The target was the NadR/Ttd14 AAA domain-containing protein from Bacillota.

Target sequence: MKPKECLIGVCGNCVSGKTTLVEGLTAMGYKAINIPQEHSVSKNLWKRKQPDFLVMLTCSLETAQKRRNISWGKERLELQRKRLQTAKEYCDLYLPTDDLTIPEMLLKTVTAVREKCSCKTD

Starting binder sequence: SALMERYMRMLRVLQNTNLSPEEKELRGQVIYATFYLRAKGLTWPETEEEEEREEEEEEEELRRRASHHHHQ

Structure prediction before any mutation:
Amino acid sequence: MKPKECLIGVCGNCVSGKTTLVEGLTAMGYKAINIPQEHSVSKNLWKRKQPDFLVMLTCSLETAQKRRNISWGKERLELQRKRLQTAKEYCDLYLPTDDLTIPEMLLKTVTAVREKCSCKTD
Amino acid sequence: SALMERYMRMLRVLQNTNLSPEEKELRGQVIYATFYLRAKGLTWPETEEEEEREEEEEEEELRRRASHHHHQ
């Protein structure tokens, strides 16, 4: 499977960078979707979407507060993390974004996708 | 616009490096996506400043690579 044929699923806690990553990957010609696992009572929503590559983004409450004017706090974030437990365990890339720039986030994701989704013919 | 001018300048500097065609393609796509995201307002305030600083540092590094490609 060629890297750009690979369906990239992106999940993570609110404000961790999911929308930015999905839009950036799409601008680069990749197939990417946001998987709202952090809001799902089903532990395995991400599995039902059948991504070929799963990215789990995360950020701290402090980082989320710096990025956005949020109305929620620690208890809401802890609930989101519980809902993300299986995605974290089975993701192909776990990427904390607290100290990453957007170009770094894009490069790390695409590099990992190209490595896994590369079709090699002998 | 100033944003488009920065985008075009970074692409020109990238093309003048001795990086492989595959690396030039990848870095060019990241540069494009970054400016696309900034034009759409899909960045963070602190990340935007860091990205601008890193773009300036990367541009300078690419210029050094372009000027030194004959040293070997």

All structures and changes in binding described here were computed, and none was measured.

## Design 1: Tyr36Ile

Tyr36, in the binder's second helix, rested against target Ala27. Replacing it with isoleucine left predicted binding essentially unchanged, and the starting design was kept. Ile36 reached the same alanine, which suggests that this small nonpolar contact did not require an aromatic ring. Nearby, binder Lys40 gained a salt bridge to target Glu23, with no net benefit.

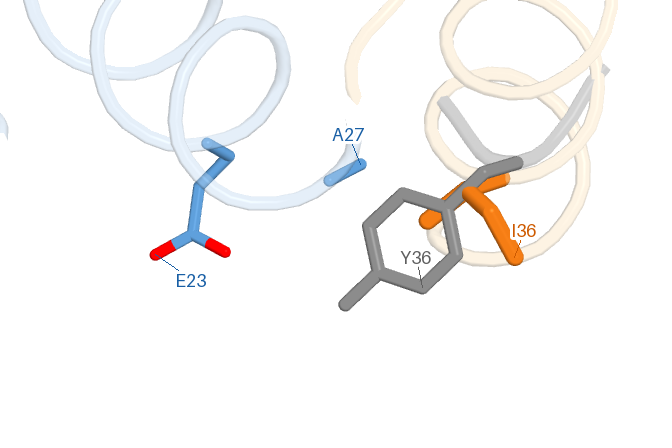
Tyr36Ile beside target Glu23 and Ala27, with the old side chain in gray, the new one in orange and target residues in blue. In every panel, a dashed line is a polar contact in that particular model; the discussion ignores those that don't recur across predictions.

## Design 2: Gln29Glu

Gln29, also in helix 2, lay against target Met28. The mutation to glutamate was predicted to stabilize the complex, making this the best design so far. Glu29 preserved the methionine contact and added a salt bridge to target Lys4. Glutamate has nearly the shape of glutamine, so the likely advantage was a complementary charge that fitted the same space.

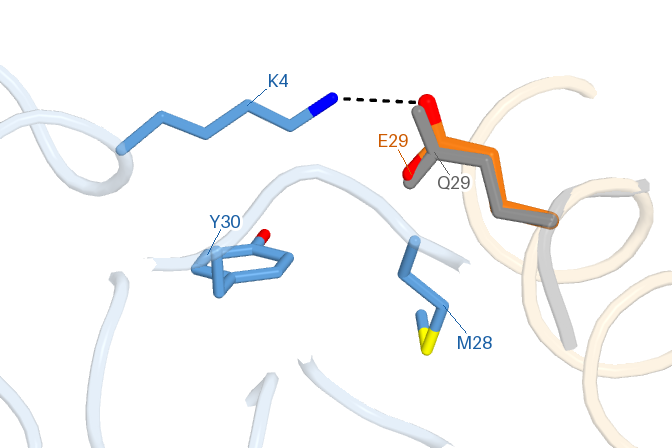
Gln29Glu with target Lys4, Met28 and Tyr30.

## Design 3: Glu57Arg

This mutation reversed the charge of Glu57, a helix 3 residue with no stable contact to the target. The design was about level with design 2 by the score and was set aside. Arg57 found no lasting partner either, which probably explains the lack of effect.

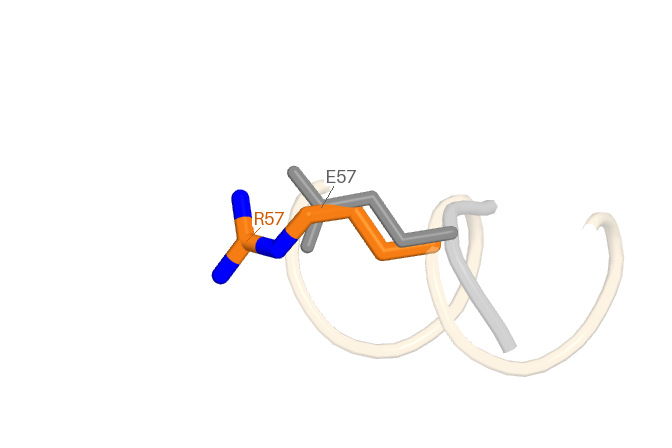
Glu57Arg, with no target residue near enough to show.

## Design 4: Glu5Arg

The same reversal was made at Glu5 in binder helix 1, which also did not engage the target. Predicted binding was effectively unchanged, so design 2 remained the best so far. Arg5 stayed out of the interface, where its charge apparently mattered little.

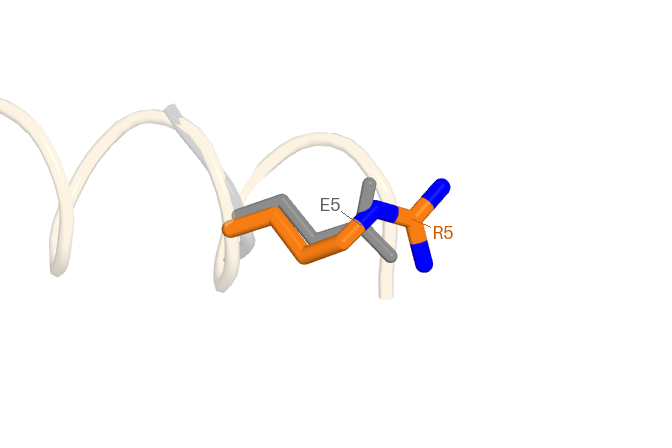
Glu5Arg, with no target residue within drawing distance.

## Design 5: Val30Ile and Glu57Arg

Val30 in helix 2 sat in a hydrophobic patch formed by target Met28, Pro103, Leu106 and Leu107. It became isoleucine, and the noncontacting Glu57 again became arginine. Predicted binding improved, and both mutations were carried forward.

Ile30 touched the same patch except for Leu106, while Arg57 still had no partner. Binder Glu25 gained a salt bridge to target Lys4. In the binder's loop, Leu42 lost its backbone hydrogen bond to target Thr20, and Thr43 drew away from target Ile102. Since Glu57Arg alone had been neutral, isoleucine was the likelier cause of the gain, perhaps because its extra carbon filled the patch better.

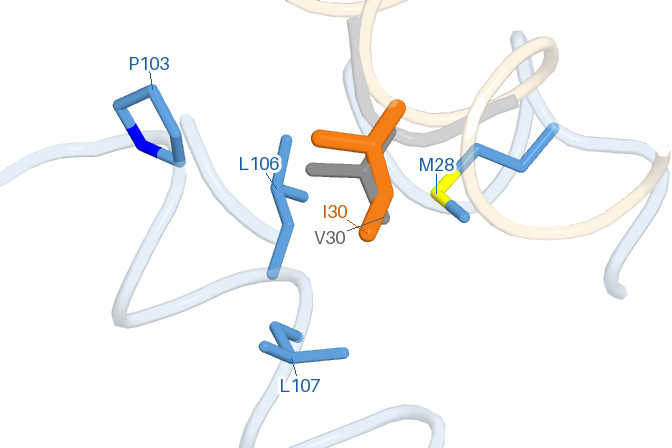
Val30Ile among target Met28, Pro103, Leu106 and Leu107.

## Design 6: Glu29Gln and Glu51His

Glu29, paired with target Lys4, was returned to glutamine. Histidine replaced Glu51 in helix 3, which had touched target Thr101 and Pro103 and hydrogen-bonded to the backbone of Ile102. The result was inferior to design 5 by the score.

Gln29 still met target Met28, but the salt bridge was gone, and His51 made no persistent contact. A carboxylate suits both a lysine and an exposed backbone NH, so either loss could have contributed.

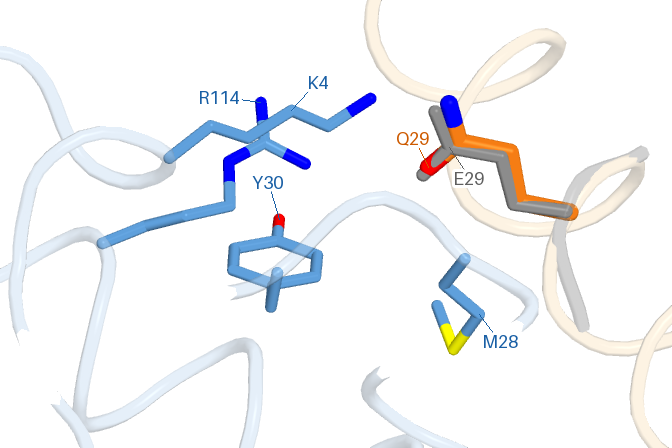
Glu29Gln near target Lys4, Met28, Tyr30 and Arg114.

## Design 7: Tyr32Asn and Glu51Ala

Two binder side chains were shortened: Tyr32, which reached from helix 2 to target Ala27, and Glu51, which bound the target segment from Thr101 to Pro103. Predicted binding was greatly reduced. Neither Asn32 nor Ala51 held on to the target. Asparagine was probably too short and polar to replace the ring, and alanine's side chain cannot accept a hydrogen bond, but their shares of the loss could not be separated.

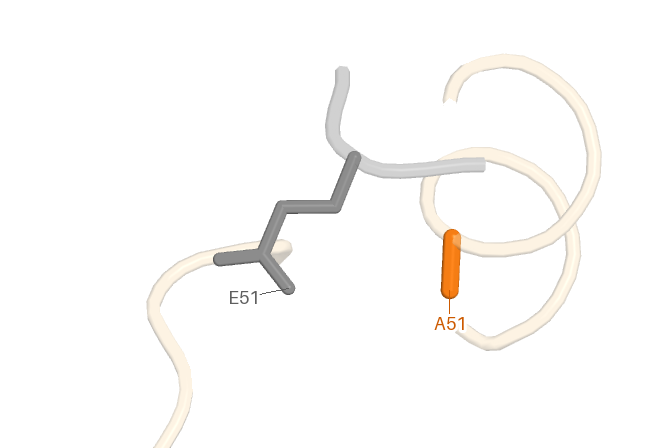
Glu51Ala, with the old binder overlaid on the new pose and no target residue close enough to draw.

## Design 8: Arg53Glu

Arg53 in helix 3 had no regular partner on the target. Changing it to glutamate was predicted to destabilize the complex. Glu53 made no contact either, while binder Glu25 lost target Lys4 and binder Thr47 lost target Thr101. Another negative charge may have unsettled an already glutamate-rich helix.

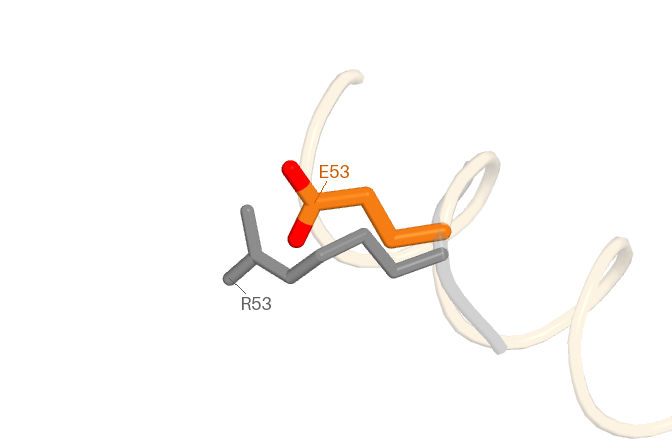
Arg53Glu, with no target residue close enough to appear.

## Design 9: Glu58Leu

Leucine replaced Glu58, another helix 3 residue outside the interface. Predicted binding fell, leaving design 5 the best so far. Leu58 did not settle on the target, and an uncovered hydrophobic side chain may have been a liability, although the contacts offered no direct explanation.

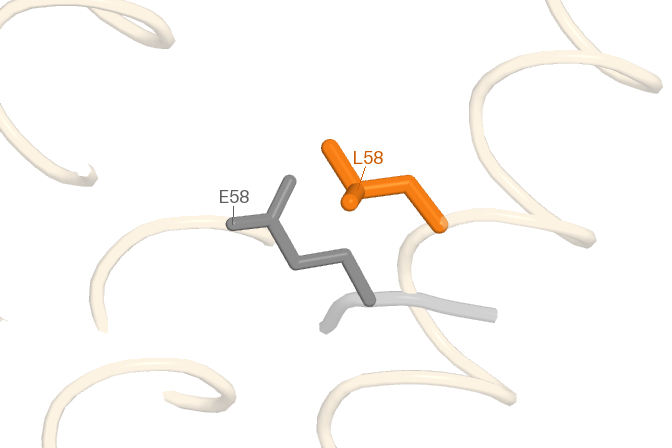
Glu58Leu, with no target residue in range of the close-up.

## Design 10: Glu29Gln and Ile30Val

Both retained helix 2 mutations were reversed, removing the glutamate paired with target Lys4 and the isoleucine set against target Met28, Pro103 and Leu107. By the score, this design was inferior. Gln29 formed no salt bridge, while Val30 kept its neighbors and regained target Leu106. The result agreed with designs 2 and 5, and suggested that touching more of the patch did not necessarily mean filling it better.

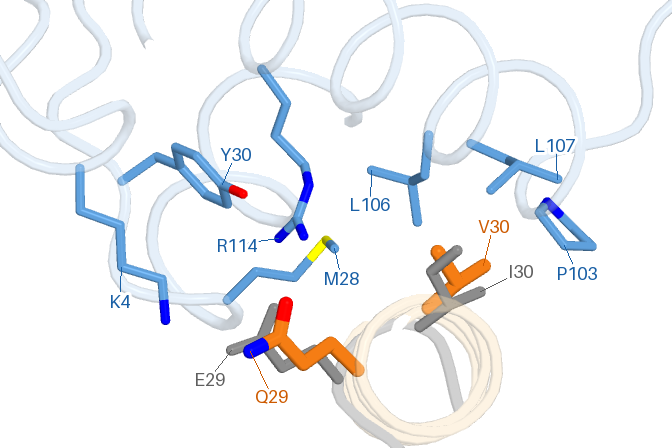
Ile30Val and Glu29Gln with target residues including Lys4, Met28, Pro103, Leu106 and Leu107.

## Design 11: Tyr36His and Glu54Leu

Binder Tyr36 leaned on target Ala27, while Glu54 in helix 3 hydrogen-bonded to target Thr101 and lay near the like charge of target Glu104. Mutating them to histidine and leucine, respectively, reduced predicted binding.

His36 kept the alanine contact and added a hydrogen bond to target Glu23. Leu54 removed the charge repulsion and still touched Thr101, but could not hydrogen-bond to it. That loss may have outweighed the apparent gains, though neither mutation was tested alone.

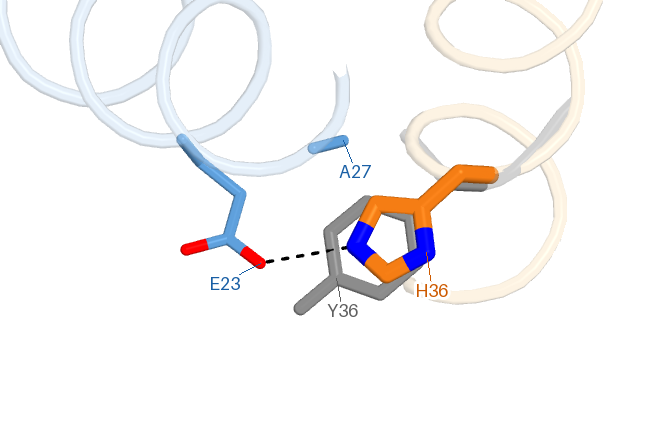
Tyr36His next to target Glu23 and Ala27.

## Design 12: Ile30Ala, Leu37Tyr and Glu51Leu

This design trimmed Ile30 in the hydrophobic patch, enlarged Leu37 where helix 2 met target Thr20, Glu23 and Gly24, and removed the Glu51 carboxylate from the backbone of target Ile102. Together the mutations were predicted to destabilize the complex severely. The binder could not be placed reliably, so no new contacts could be read. A cavity at position 30, crowding at 37 and a missing hydrogen bond at 51 were all plausible causes.

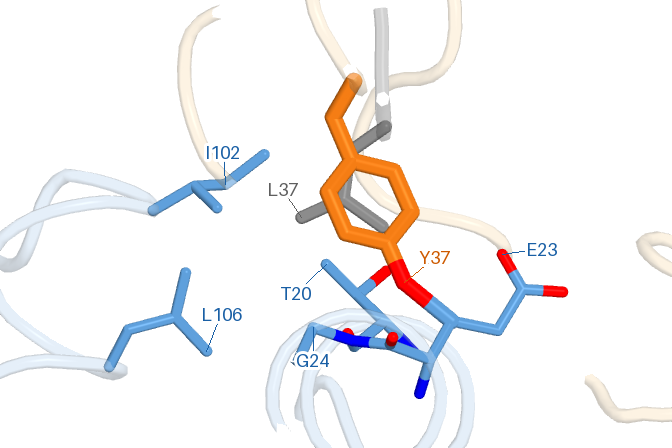
Leu37Tyr with target Thr20, Glu23, Gly24, Ile102 and Leu106.

## Design 13: Glu52Ala

Glu52 in helix 3 made no sustained contact with the target. With alanine there, the design was inferior to design 5 by the score. Ala52 was equally uninvolved, although binder Trp44 and Pro45 lost contact with target Thr97 and Arg67, respectively. Nothing at the mutated site explained the decline.

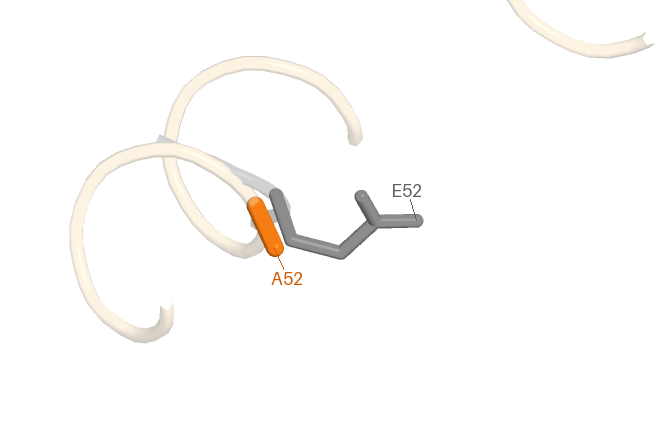
Glu52Ala, with no target residue near enough to include.

## Design 14: Ala33Val

Ala33 pointed from helix 2 toward target Gly24 and Met28. Enlarging it to valine reduced predicted binding. Val33 kept both contacts and also reached target Ala27, but binder Tyr32 lost that alanine, and binder Glu25 and Glu29 both lost their salt bridges to target Lys4. Alanine opposite glycine lets helices approach closely, and the branched valine probably disturbed that fit.

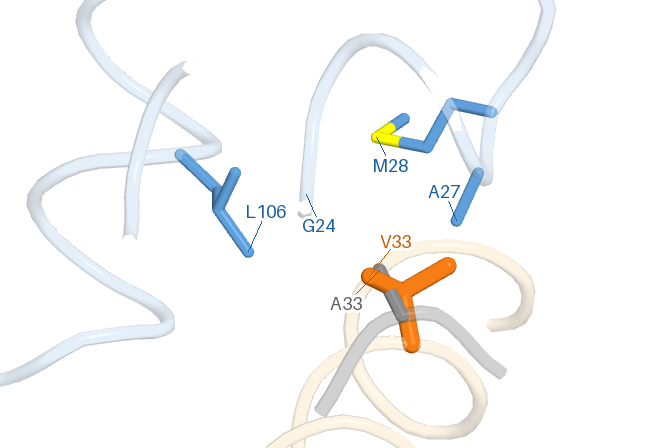
Ala33Val facing target Gly24, Ala27, Met28 and Leu106.

## Design 15: Glu25Gln, Ala33Asn and Thr43Val

The mutations here affected Glu25, paired with target Lys4; Ala33, against target Gly24 and Met28; and the loop residue Thr43, which only grazed target Ile102. Predicted binding dropped sharply.

Val43 made firmer contact with Ile102, but Gln25 left the interface and Asn33 touched target Ala27 in place of Gly24. Binder Glu29 and Tyr32 also lost their partners. The resemblance to design 14 suggested crowding at position 33, although the other mutations may have added to the loss.

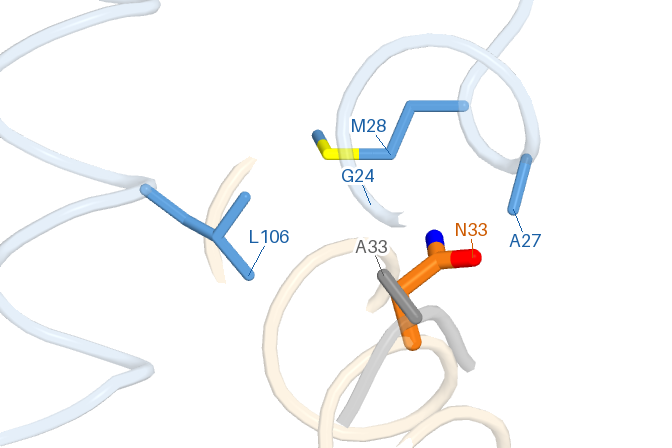
Ala33Asn opposite target Gly24, Ala27, Met28 and Leu106.

## Design 16: Ala33Leu, Leu42Ile and Glu54Leu

Leucine replaced both Ala33, opposite target Gly24, and Glu54, the hydrogen-bond partner of target Thr101. Loop residue Leu42, which touched target Thr19 and Glu23, became isoleucine. The combination was far inferior by the score, and design 5 remained the best so far. No trustworthy binding arrangement emerged. Excess bulk at position 33 would fit the valine and asparagine results, but this design did not isolate it.

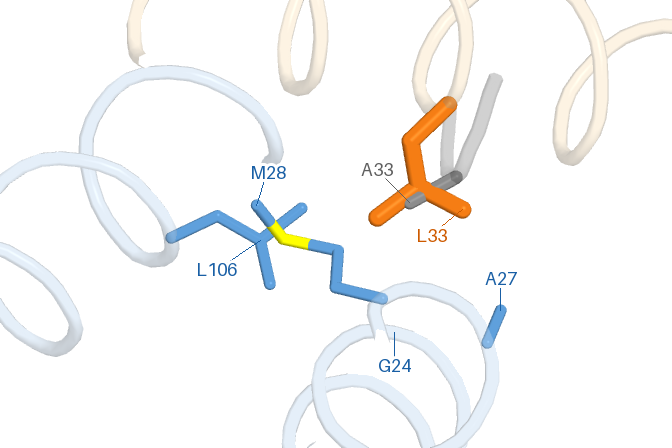
Ala33Leu with target Gly24, Ala27, Met28 and Leu106.

## Design 17: Arg27Met, Glu58Leu and Ser67Ala

Arg27 in helix 2 and Glu58 and Ser67 in helix 3 all lacked stable target contacts, and all received nonpolar replacements. The mutations were predicted to stabilize the complex and were kept.

Met27 reached target Leu107 and Leu58 settled on target Pro103, while Ala67 stayed clear. Helix 3 appeared to shift: binder Glu54 took over from Glu51 at the backbone of target Ile102, and binder Arg57 formed a salt bridge to target Glu104 and a hydrogen bond to the backbone of target Asp99. Glu58Leu alone had been unfavorable, so its companions may have helped it find a nonpolar surface, but no single mutation could be credited. Binder Glu25 lost its salt bridge here too, making that loss a weak explanation for earlier setbacks.

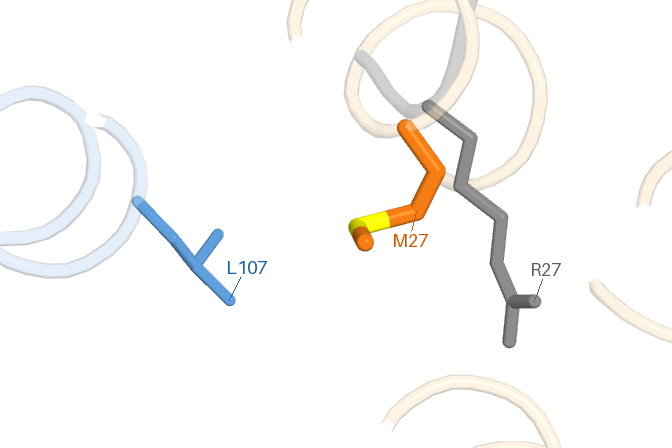
Arg27Met beside target Leu107.

## The resulting binder

Design 17 was the best overall, with predicted binding greatly improved over the start. It carried Arg27Met, Gln29Glu, Val30Ile, Glu57Arg, Glu58Leu and Ser67Ala.

Final binder sequence: SALMERYMRMLRVLQNTNLSPEEKELMGEIIYATFYLRAKGLTWPETEEEEEREEERLEEELRRRAAHHHHQ

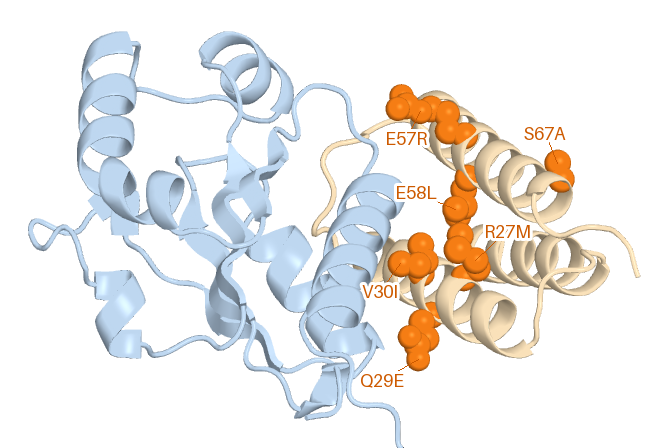
The final complex, with the target in pale blue, the binder in pale orange and side chains that differ from the start as orange spheres.

## What the predictions favored

Binder helix 2 carried the core of the interface. The predictions favored hydrophobic side chains over target Met28, Pro103, Leu106, Leu107 and Val110, supplied by binder Leu26, Met27 and Ile30, with a glutamate at position 29 to meet target Lys4. Position 33 did best as alanine, since every design with a larger residue opposite target Gly24 lost ground. Binder Tyr32 and Leu37 flanked this close approach and were changed only in unfavorable combinations, whereas position 36 tolerated isoleucine.

In the binder's loop, Leu42 made a backbone hydrogen bond to target Thr20, and Trp44 lay among target Gly17, Thr20, Arg67, Ile102 and Met105, though the need for tryptophan was never tested. Helix 3 did best with a carboxylate at the backbone of target Ile102, provided in the end by Glu54, alongside Arg57 near target Glu104 and Leu58 on target Pro103.

The predictions argued against adding bulk at position 33, neutralizing position 29 or stripping hydrogen-bonding groups from the face of helix 3 that met the target. They also called for care with that helix's noncontacting residues, since single mutations at positions 52, 53 and 58 each reduced predicted binding.